# An antibody against the strands and loops of a Big-1 domain

How can a binder cover exposed hydrophobic side chains when charged groups lie right beside them? Burying a ring or a methyl group is usually favorable, whereas stripping water from a charge is costly unless new interactions repay it. This site on a Big-1 domain-containing protein from Streptomyces poses that problem, with a phenylalanine and several valines lying among arginines and aspartates.

The target sequence is: MTYTMEALSGNGQGVERGERFAPLVVRLVSEEDGNPVGGAVVSYFVDDSQGTGTDFHGGSPVRVTSTIDGTATTDVPLVAGDSAGQVTIRVTADSANCTLKLTVR

The starting antibody Fv is: VH: QVQLVQSGAEVKKPGSSVKVSCKASGYTFNNSIINWVRQAPGQGLEYLGIIVVIFDFTNYNEKFKGRVTITADKSTSTAYMELSSLRSEDTAVYYCARITFSTGPTWDEDLVWGQGTMVTVSS VL: DVVMTQSPLSLPVTLGQPASISCRSSQSLVESDGNTMLYWFQQRPGQSPRRLIYQASNRASGVPDRFSGSGSGTDFTLKISRVEAEDVGVYYCMQTMTISLTFGQGTKLEIK

Backbone model:
Amino acid sequence: MTYTMEALSGNGQGVERGERFAPLVVRLVSEEDGNPVGGAVVSYFVDDSQGTGTDFHGGSPVRVTSTIDGTATTDVPLVAGDSAGQVTIRVTADSANCTLKLTVR
Amino acid sequence: QVQLVQSGAEVKKPGSSVKVSCKASGYTFNNSIINWVRQAPGQGLEYLGIIVVIFDFTNYNEKFKGRVTITADKSTSTAYMELSSLRSEDTAVYYCARITFSTGPTWDEDLVWGQGTMVTVSS
Amino acid sequence: DVVMTQSPLSLPVTLGQPASISCRSSQSLVESDGNTMLYWFQQRPGQSPRRLIYQASNRASGVPDRFSGSGSGTDFTLKISRVEAEDVGVYYCMQTMTISLTFGQGTKLEIK
């Protein structure tokens, strides 16, 4: 089964150093029938190439299981680091993926 | 079945570089997360780095940052690990391993190790 | 980095007797969904590592039922109910809670 993933909430956020980003929400649907995909493990990786120091509590990746409506929501705080810059969150579930761009001000 | 086949043993001089290949078969390479691990003679396992193939996203053990480069070629389903500025302490068997963070019914096909590539660094 | 500590590092065992190997992590390996990101591998002499236990307690396919894993949080145990000659090798725990994978030092199991 082939999935697609779209970012539903949290993309494009900017927060001050040391503050928390709002939860990141993605949705999985089956390419075969367009139905939501529940029970899939969604992994959120922090690509901090600009060295902001941003990460999830306990480190990355953060893993959450999609609900019956196909959504996955981060349930661990993502905390902005102490240096301003852009952070990319790379999200994957099996063959599906998307990215979110965040800013530390 | 998922298989990881690595390139053959190499003998290198100090200061040179080595590039070990890891060819995947029996599975969709683009969905793979490939880890590189080494084991010096008589020693334990040591993480080098990881590539999340679909993103070309890498993470490296800080000890090796600046000397290790991990890449993937999707057209040949092959991951590579290059270690530069070789020292005698880099003599080890280098493994690639396919690890996923999922818990699905295909778990048995994850956590598969390549056969290892012996790299010997000597004068 | 998550530090993984195994004990013992050397484990001589009489054939047919039980063996127990401990692994401790410097932080919890339980993710928010309740899964435990702790794995056990066996490395027989001259071979690459082979998976034994995934997510602390699940036996991989083809692994004999004399192998079992238990534990949660930071303390984990691999048990072999009756050691056989083929069980000789080094056993490693590994965590995947973080992207920087870390391993225990290994436990060498020998027949005495």

Numbering runs sequentially along each chain. All structures here are computed, and each edit's effect is inferred from the predicted interface rather than measured.

At the start, heavy-chain Ile33, Val52, Phe57 and Phe101 and light-chain Ile99 surround target Phe45. Heavy-chain Phe55 lies across the strands bearing target Arg90 and Asn97, while light-chain CDR1 and CDR3 meet target Arg63. Each step edits the best design so far, called the template.

## Light-chain CDR1 and the heavy-chain loops

Step 1 changes light-chain glutamate 31 to glutamine, serine 32 to glycine and methionine 37 to tyrosine, and predicted affinity is higher. Gln31 adds contact with target Val62 and a hydrogen bond to the backbone of target Arg63, against which Tyr37 rests as methionine did. Gly32 gives up serine's bond to target Asp75. Nearby, light-chain Asp33 trades its bonds to target Thr65 for a backbone bond with Arg63. Better backbone pairing may explain the gain, and all three edits enter the template.

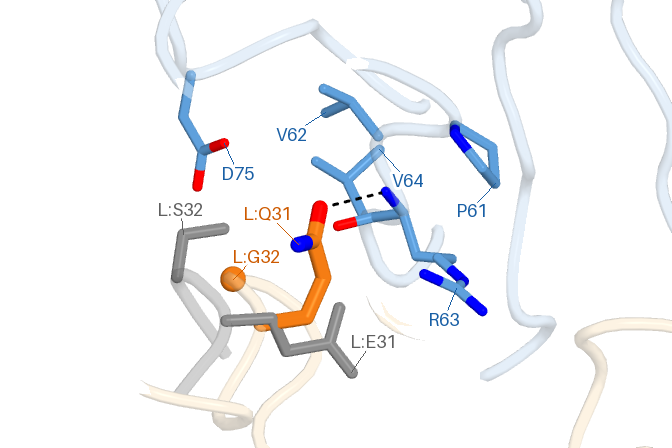
Light-chain glutamate 31 to glutamine and serine 32 to glycine near target Val62, Arg63 and Asp75, with old side chains gray, new ones orange and target residues blue. Only one of the repeated predictions is pictured each time, with dashes for its possible hydrogen bonds; the discussion ignores those that don't recur across predictions.

Step 2 takes heavy-chain phenylalanine 55 to lysine and phenylalanine 101 to leucine, and the design ranks far lower. In the template, Phe55 covers target Arg90, Thr92 and Asn97, and Phe101 meets target Arg63. The variant cannot be placed reliably, so repulsion between lysine and Arg90 is only a possible cause.

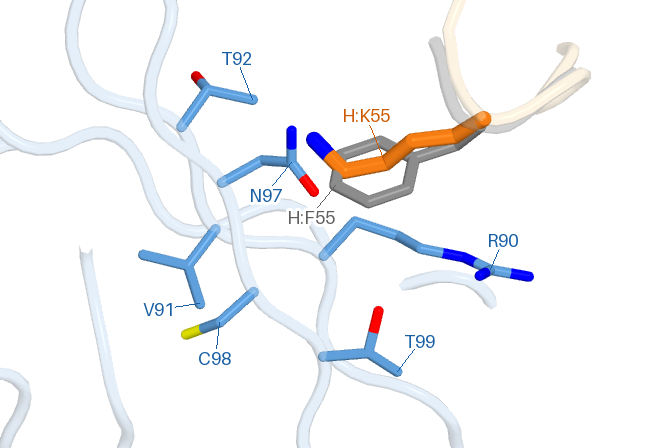
Heavy-chain phenylalanine 55 to lysine, laid onto the template's pose, near target Arg90, Thr92 and Asn97.

In step 3, heavy-chain phenylalanine 55 to glycine and threonine 103 to asparagine join light-chain tyrosine 37 to phenylalanine. Predicted binding is much weaker, with no dependable pose. Glycine removes the ring covering target Arg90 and Thr92. That seems more drastic than altering Thr103, which only grazes target Val41, or removing a hydroxyl near target Arg63, but the effects are not separated.

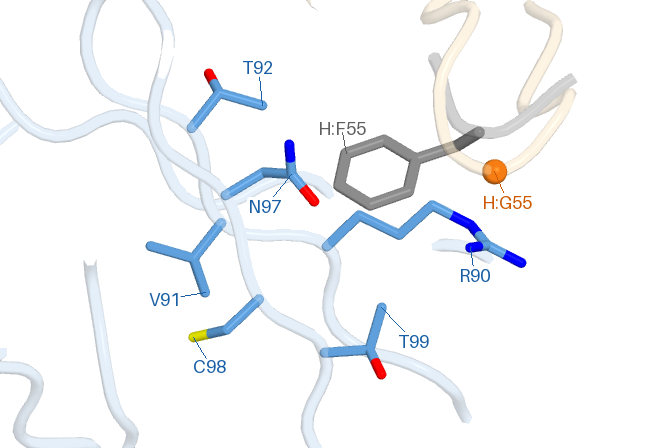
Heavy-chain phenylalanine 55 to glycine beside target Arg90, Thr92 and Asn97.

Step 4 changes light-chain glutamine 27 to leucine, glutamine 31 to leucine and tyrosine 37 to aspartate, and the modelled interface deteriorates sharply. Gln27 had only brushed target Gly58, but Gln31's side chain bonded to the backbone of target Arg63, which leucine's cannot do. Aspartate also removes the ring beside that arginine. These are plausible costs, though the variant's placement is uncertain.

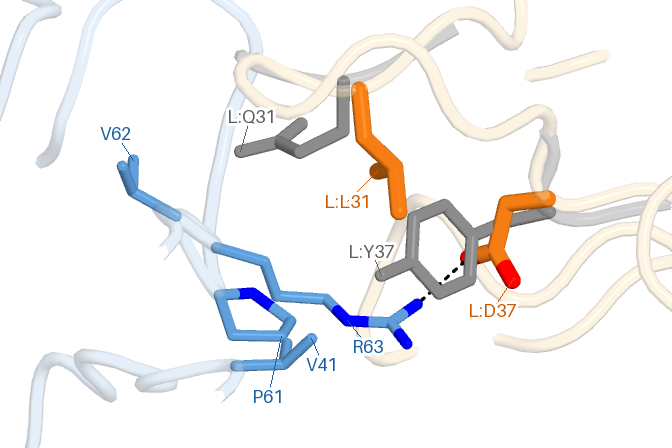
Light-chain glutamine 31 to leucine and tyrosine 37 to aspartate near target Val62 and Arg63.

Step 5 combines heavy-chain isoleucine 33 to phenylalanine and phenylalanine 55 to aspartate with light-chain glutamine 31 to leucine, and ranks far lower. No trustworthy pose emerges. The edits add bulk near target Phe45, remove the ring over target Arg90 and forfeit a hydrogen bond to target Arg63. Any of these could contribute.

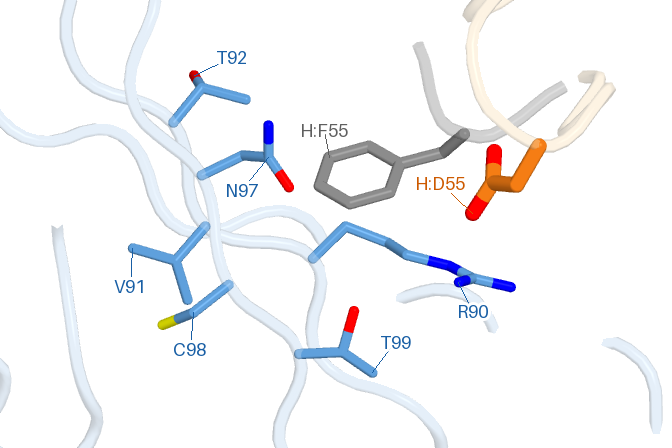
Heavy-chain phenylalanine 55 to aspartate, overlaid on the template's pose, near target Arg90, Thr92 and Asn97.

## Target Phe45 and the surrounding rim

Step 6, heavy-chain asparagine 31 to glycine, is predicted to impair binding. Asparagine rests against target Ser95, whereas glycine keeps no steady contact, and the backbone bond from light-chain Met97 to target Arg63 also disappears. Lost rim contact or a more flexible loop may be responsible.

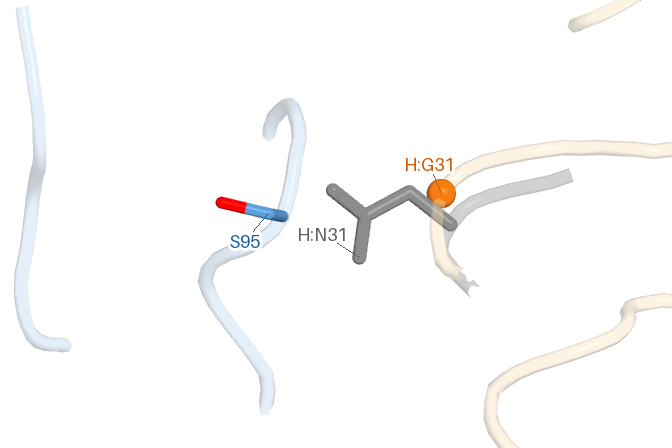
Heavy-chain asparagine 31 to glycine beside target Ser95.

With light-chain isoleucine 99 to phenylalanine in step 7, predicted affinity is essentially unchanged. Both residues touch target Phe45 and pair backbones with target Ser60. The ring adds packing against target Ser60 and Pro61 without evident benefit, so the template keeps isoleucine.

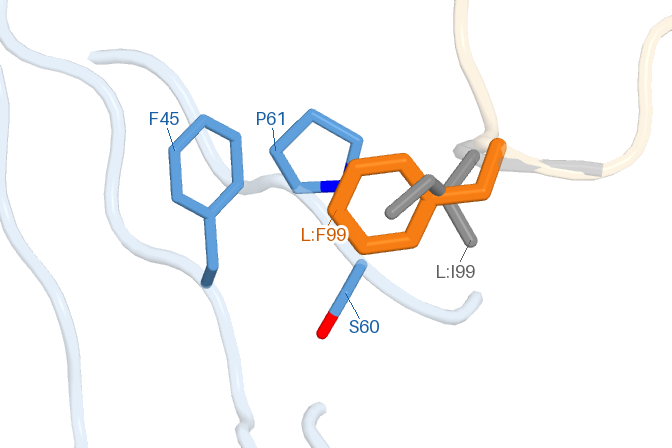
Light-chain isoleucine 99 to phenylalanine beside target Phe45, Ser60 and Pro61.

Step 8 changes light-chain aspartate 33 to tyrosine and isoleucine 99 to threonine, and predicted binding is weaker. Asp33 lay against target Val41, Arg63 and Val64 and paired backbones with Arg63, while tyrosine engages target Thr65 instead. Thr99 keeps isoleucine's partners, which points toward position 33, although threonine's polarity could also cost something beside target Phe45.

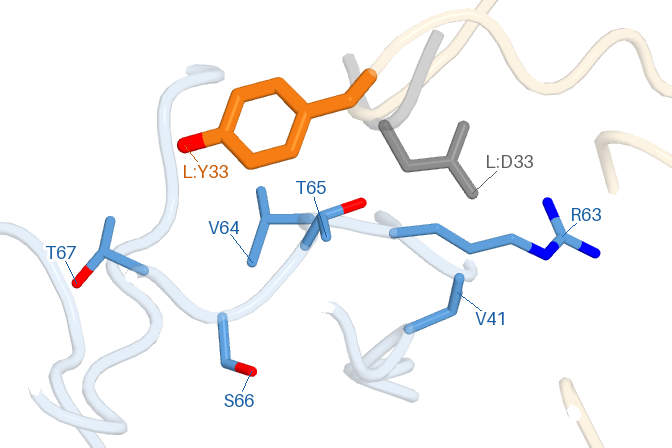
Light-chain aspartate 33 to tyrosine near target Val41, Arg63, Val64 and Thr65.

Heavy-chain phenylalanine 55 to tryptophan, in step 9, gives much lower predicted affinity. The indole still meets target Arg90 and Thr92, but touches target Phe45 in place of Asn97. Heavy-chain Phe57 loses its own contact with Phe45, and light-chain Met97 its bond to target Arg63. The larger ring appears to disturb its neighbors, so aromatic character alone seems insufficient.

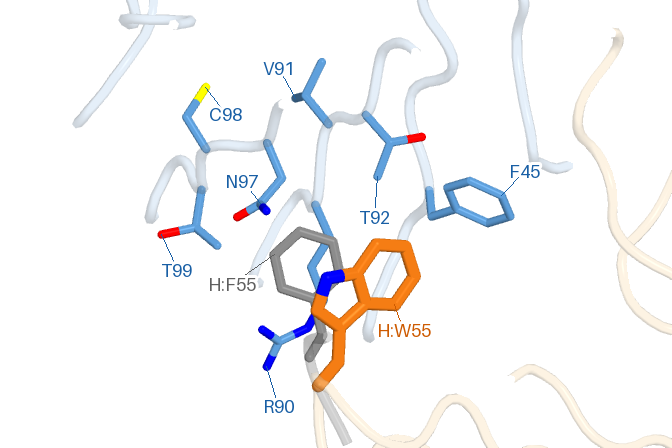
Heavy-chain phenylalanine 55 to tryptophan among target Phe45, Arg90, Thr92 and Asn97.

Step 10 takes light-chain glutamine 31 to phenylalanine, aspartate 33 to leucine and methionine 97 to glutamine. The modelled interface deteriorates greatly. Phe31 reaches target Val76, but Leu33 has no lasting partner and Gln97 only skims the surface. All three positions lose their hydrogen bonds to target Arg63, which the added hydrophobic contact apparently cannot replace.

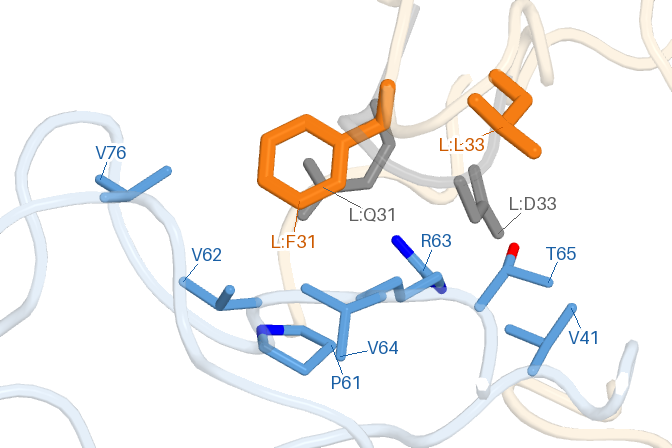
Light-chain glutamine 31 to phenylalanine and aspartate 33 to leucine near target Val62, Arg63 and Val76.

In step 11, heavy-chain isoleucine 54 to valine with phenylalanine 57 to histidine ranks lower. Position 54 hardly reaches target Asn97 in either form. His57 retains contact with target Asp47 but loses target Phe45, suggesting that the smaller, more polar ring covers this patch less well.

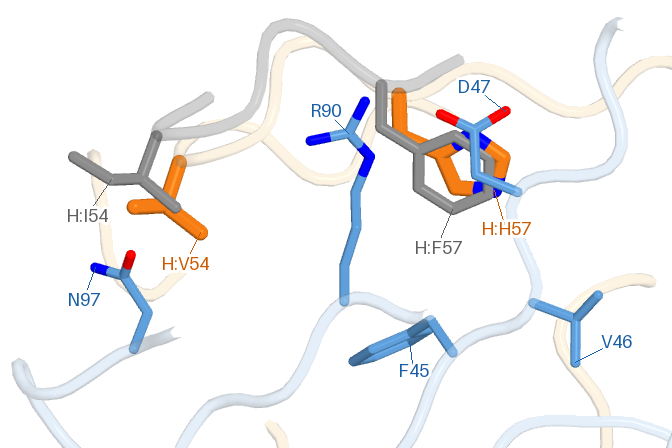
Heavy-chain phenylalanine 57 to histidine and isoleucine 54 to valine near target Phe45, Asp47 and Asn97.

Step 12, light-chain aspartate 33 to asparagine, leaves predicted binding about the same. Packing against target Val41, Arg63 and Val64 fades and the backbone bond is lost, so the contacts do not explain the tie. The negative charge seems dispensable, though aspartate stays in the template.

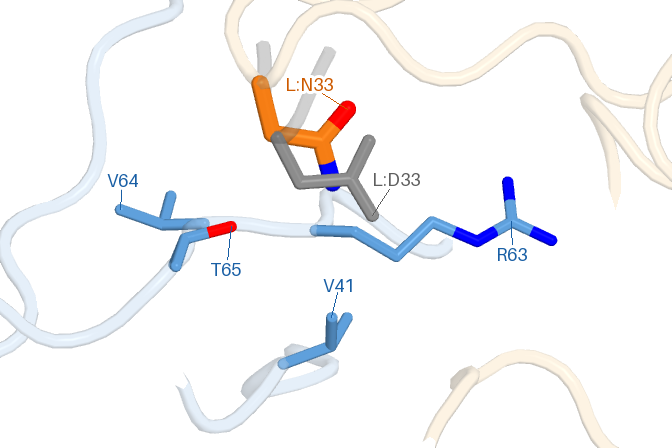
Light-chain aspartate 33 to asparagine near target Val41, Arg63, Val64 and Thr65.

## The heavy-chain loops over target Thr92

Step 13 changes heavy-chain phenylalanine 101 to valine and threonine 103 to glycine, and the modelled interface improves. Where Phe101 leaned on target Arg63, Val101 sits against target Phe45 and Thr92. Gly103, like threonine, only grazes target Val41. Light-chain Gln31 gains a further hydrogen bond to Arg63, perhaps because a slimmer heavy-chain CDR3 leaves the arginine more room. Both edits are carried forward, with their separate shares unknown.

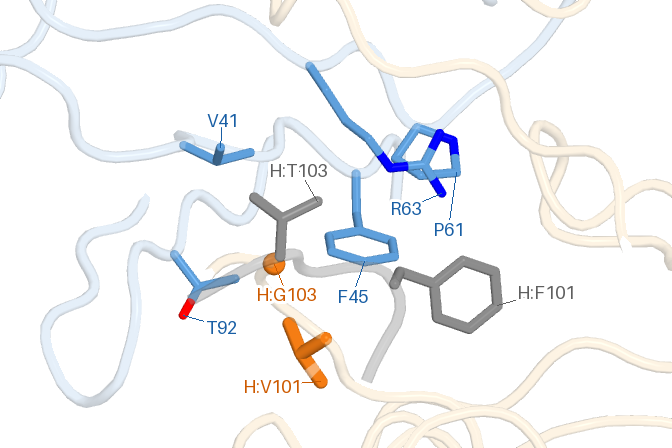
Heavy-chain phenylalanine 101 to valine and threonine 103 to glycine near target Val41, Phe45, Arg63 and Thr92.

Step 14, heavy-chain phenylalanine 55 to glutamate, is predicted to impair binding severely. The ring had covered target Arg90, Val91, Thr92 and Asn97, and the variant has no reliable placement. Although glutamate could in principle pair with arginine, this patch seems to favor a flat nonpolar face.

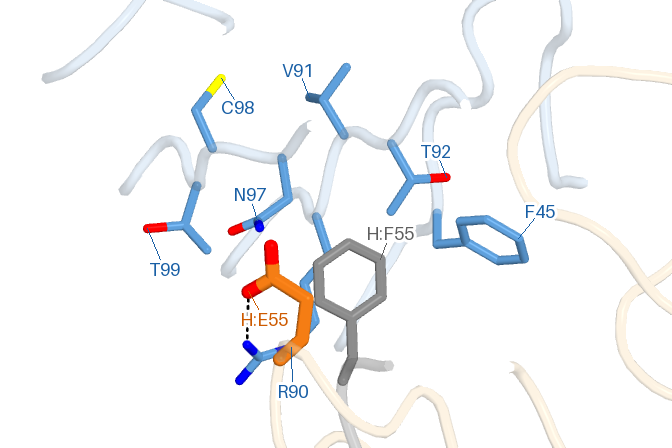
Heavy-chain phenylalanine 55 to glutamate near target Arg90, Val91, Thr92 and Asn97.

## The light-chain loops around target Arg63

Step 15 returns light-chain glycine 32 to serine, and predicted affinity is lower. Serine recovers its hydrogen bond to target Asp75 but loses glycine's backbone pairing with target Arg63. Glycine's conformational freedom probably lets the loop fit that strand more closely.

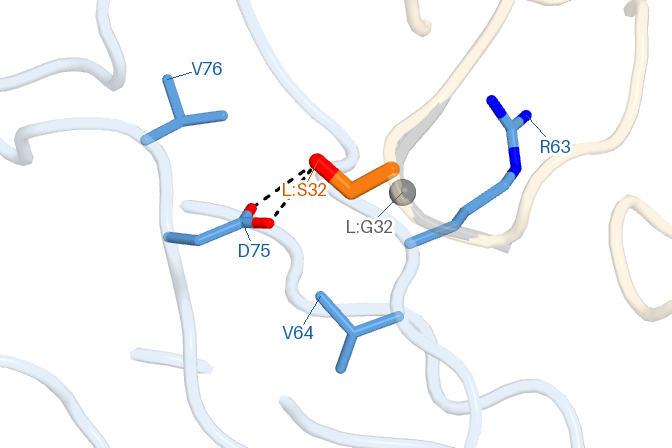
Light-chain glycine 32 to serine near target Arg63 and Asp75.

After light-chain tyrosine 37 to proline in step 16, predicted binding is weaker. Tyrosine lay against target Arg63, while proline finds no stable partner. Some contacts appear elsewhere, but heavy-chain Val101 leaves target Phe45 and Thr92. Both the missing aromatic ring and proline's backbone constraint may matter.

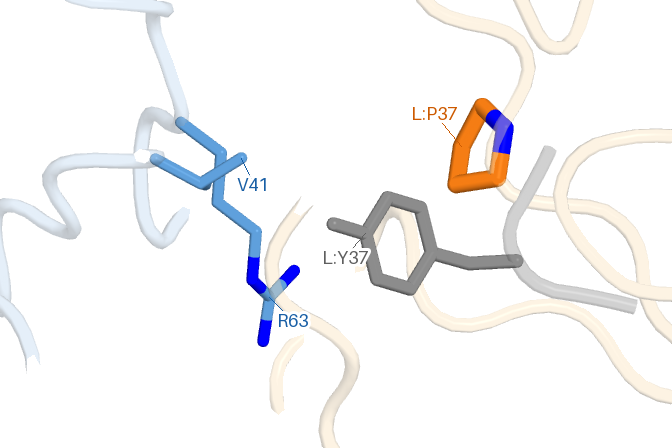
Light-chain tyrosine 37 to proline near target Val41 and Arg63.

Step 17 reverts light-chain glutamine 31 to glutamate and glycine 32 to serine, and the design ranks lower. Glu31 keeps the bond to the backbone of target Arg63 but, despite its complementary charge, lacks the one to the side chain. Ser32 again exchanges Arg63 for target Asp75. Since serine alone is unfavorable, glutamate's own effect remains unclear.

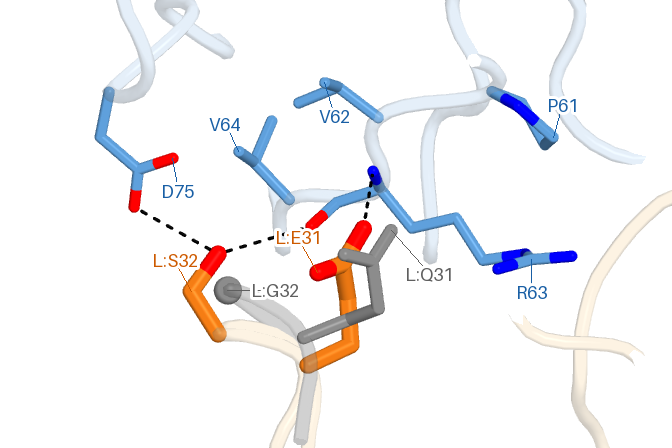
Light-chain glutamine 31 to glutamate and glycine 32 to serine near target Arg63 and Asp75.

Step 18, light-chain methionine 97 to lysine, is predicted to improve binding and is kept. Both residues hydrogen-bond to target Arg63 through their backbone, so the contacts leave the gain unexplained.

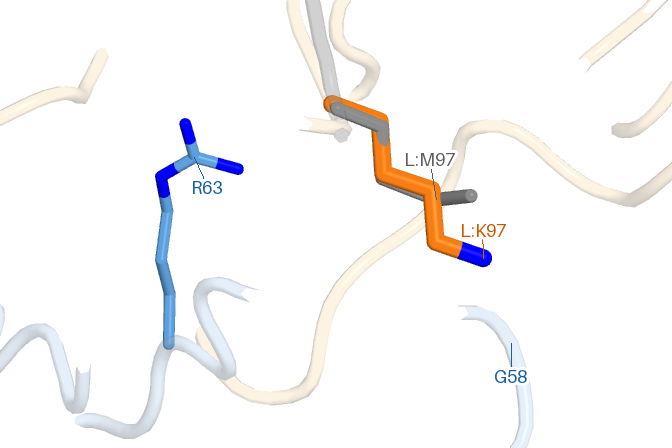
Light-chain methionine 97 to lysine near target Gly58 and Arg63.

## The whole interface

The best design carries heavy-chain Val101 and Gly103 with light-chain Gln31, Gly32, Tyr37 and Lys97. It ranks far higher than the start, and its interface is predicted with confidence.

Its sequence is: VH: QVQLVQSGAEVKKPGSSVKVSCKASGYTFNNSIINWVRQAPGQGLEYLGIIVVIFDFTNYNEKFKGRVTITADKSTSTAYMELSSLRSEDTAVYYCARITVSGGPTWDEDLVWGQGTMVTVSS VL: DVVMTQSPLSLPVTLGQPASISCRSSQSLVQGDGNTYLYWFQQRPGQSPRRLIYQASNRASGVPDRFSGSGSGTDFTLKISRVEAEDVGVYYCMQTKTISLTFGQGTKLEIK

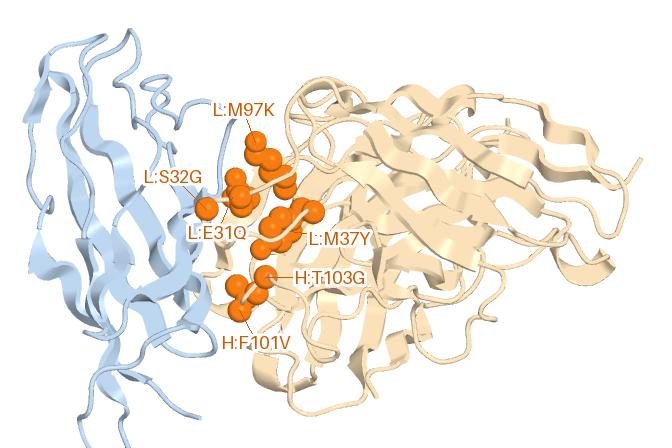
The final complex, with the target pale blue, the binder pale orange and side chains that differ from the start as orange spheres.

The predictions favor phenylalanine at heavy-chain 55, over target Arg90, Val91, Thr92 and Asn97. Every variant replacing it ranks far lower, including tryptophan and glutamate as single edits. Around target Phe45, they favor nonpolar cover from heavy-chain Ile33, Val52 and Phe57, with isoleucine or phenylalanine at light-chain 99. They also prefer the compact heavy-chain pair Val101 and Gly103, and asparagine over glycine at heavy-chain 31.

At target Arg63, the favored arrangement is a hydrogen-bond network from light-chain Gln31 and the backbones of light-chain Gly32, Asp33, Thr96 and Lys97, with the ring of light-chain Tyr37 alongside. The predictions argue against serine at light-chain 32 and proline at 37 and, from combined edits only, against large hydrophobic residues at light-chain 31 and 33. No variant that adds an acid near either target arginine ranks higher, so close packing and backbone pairing appear to be better guides here than matching charges.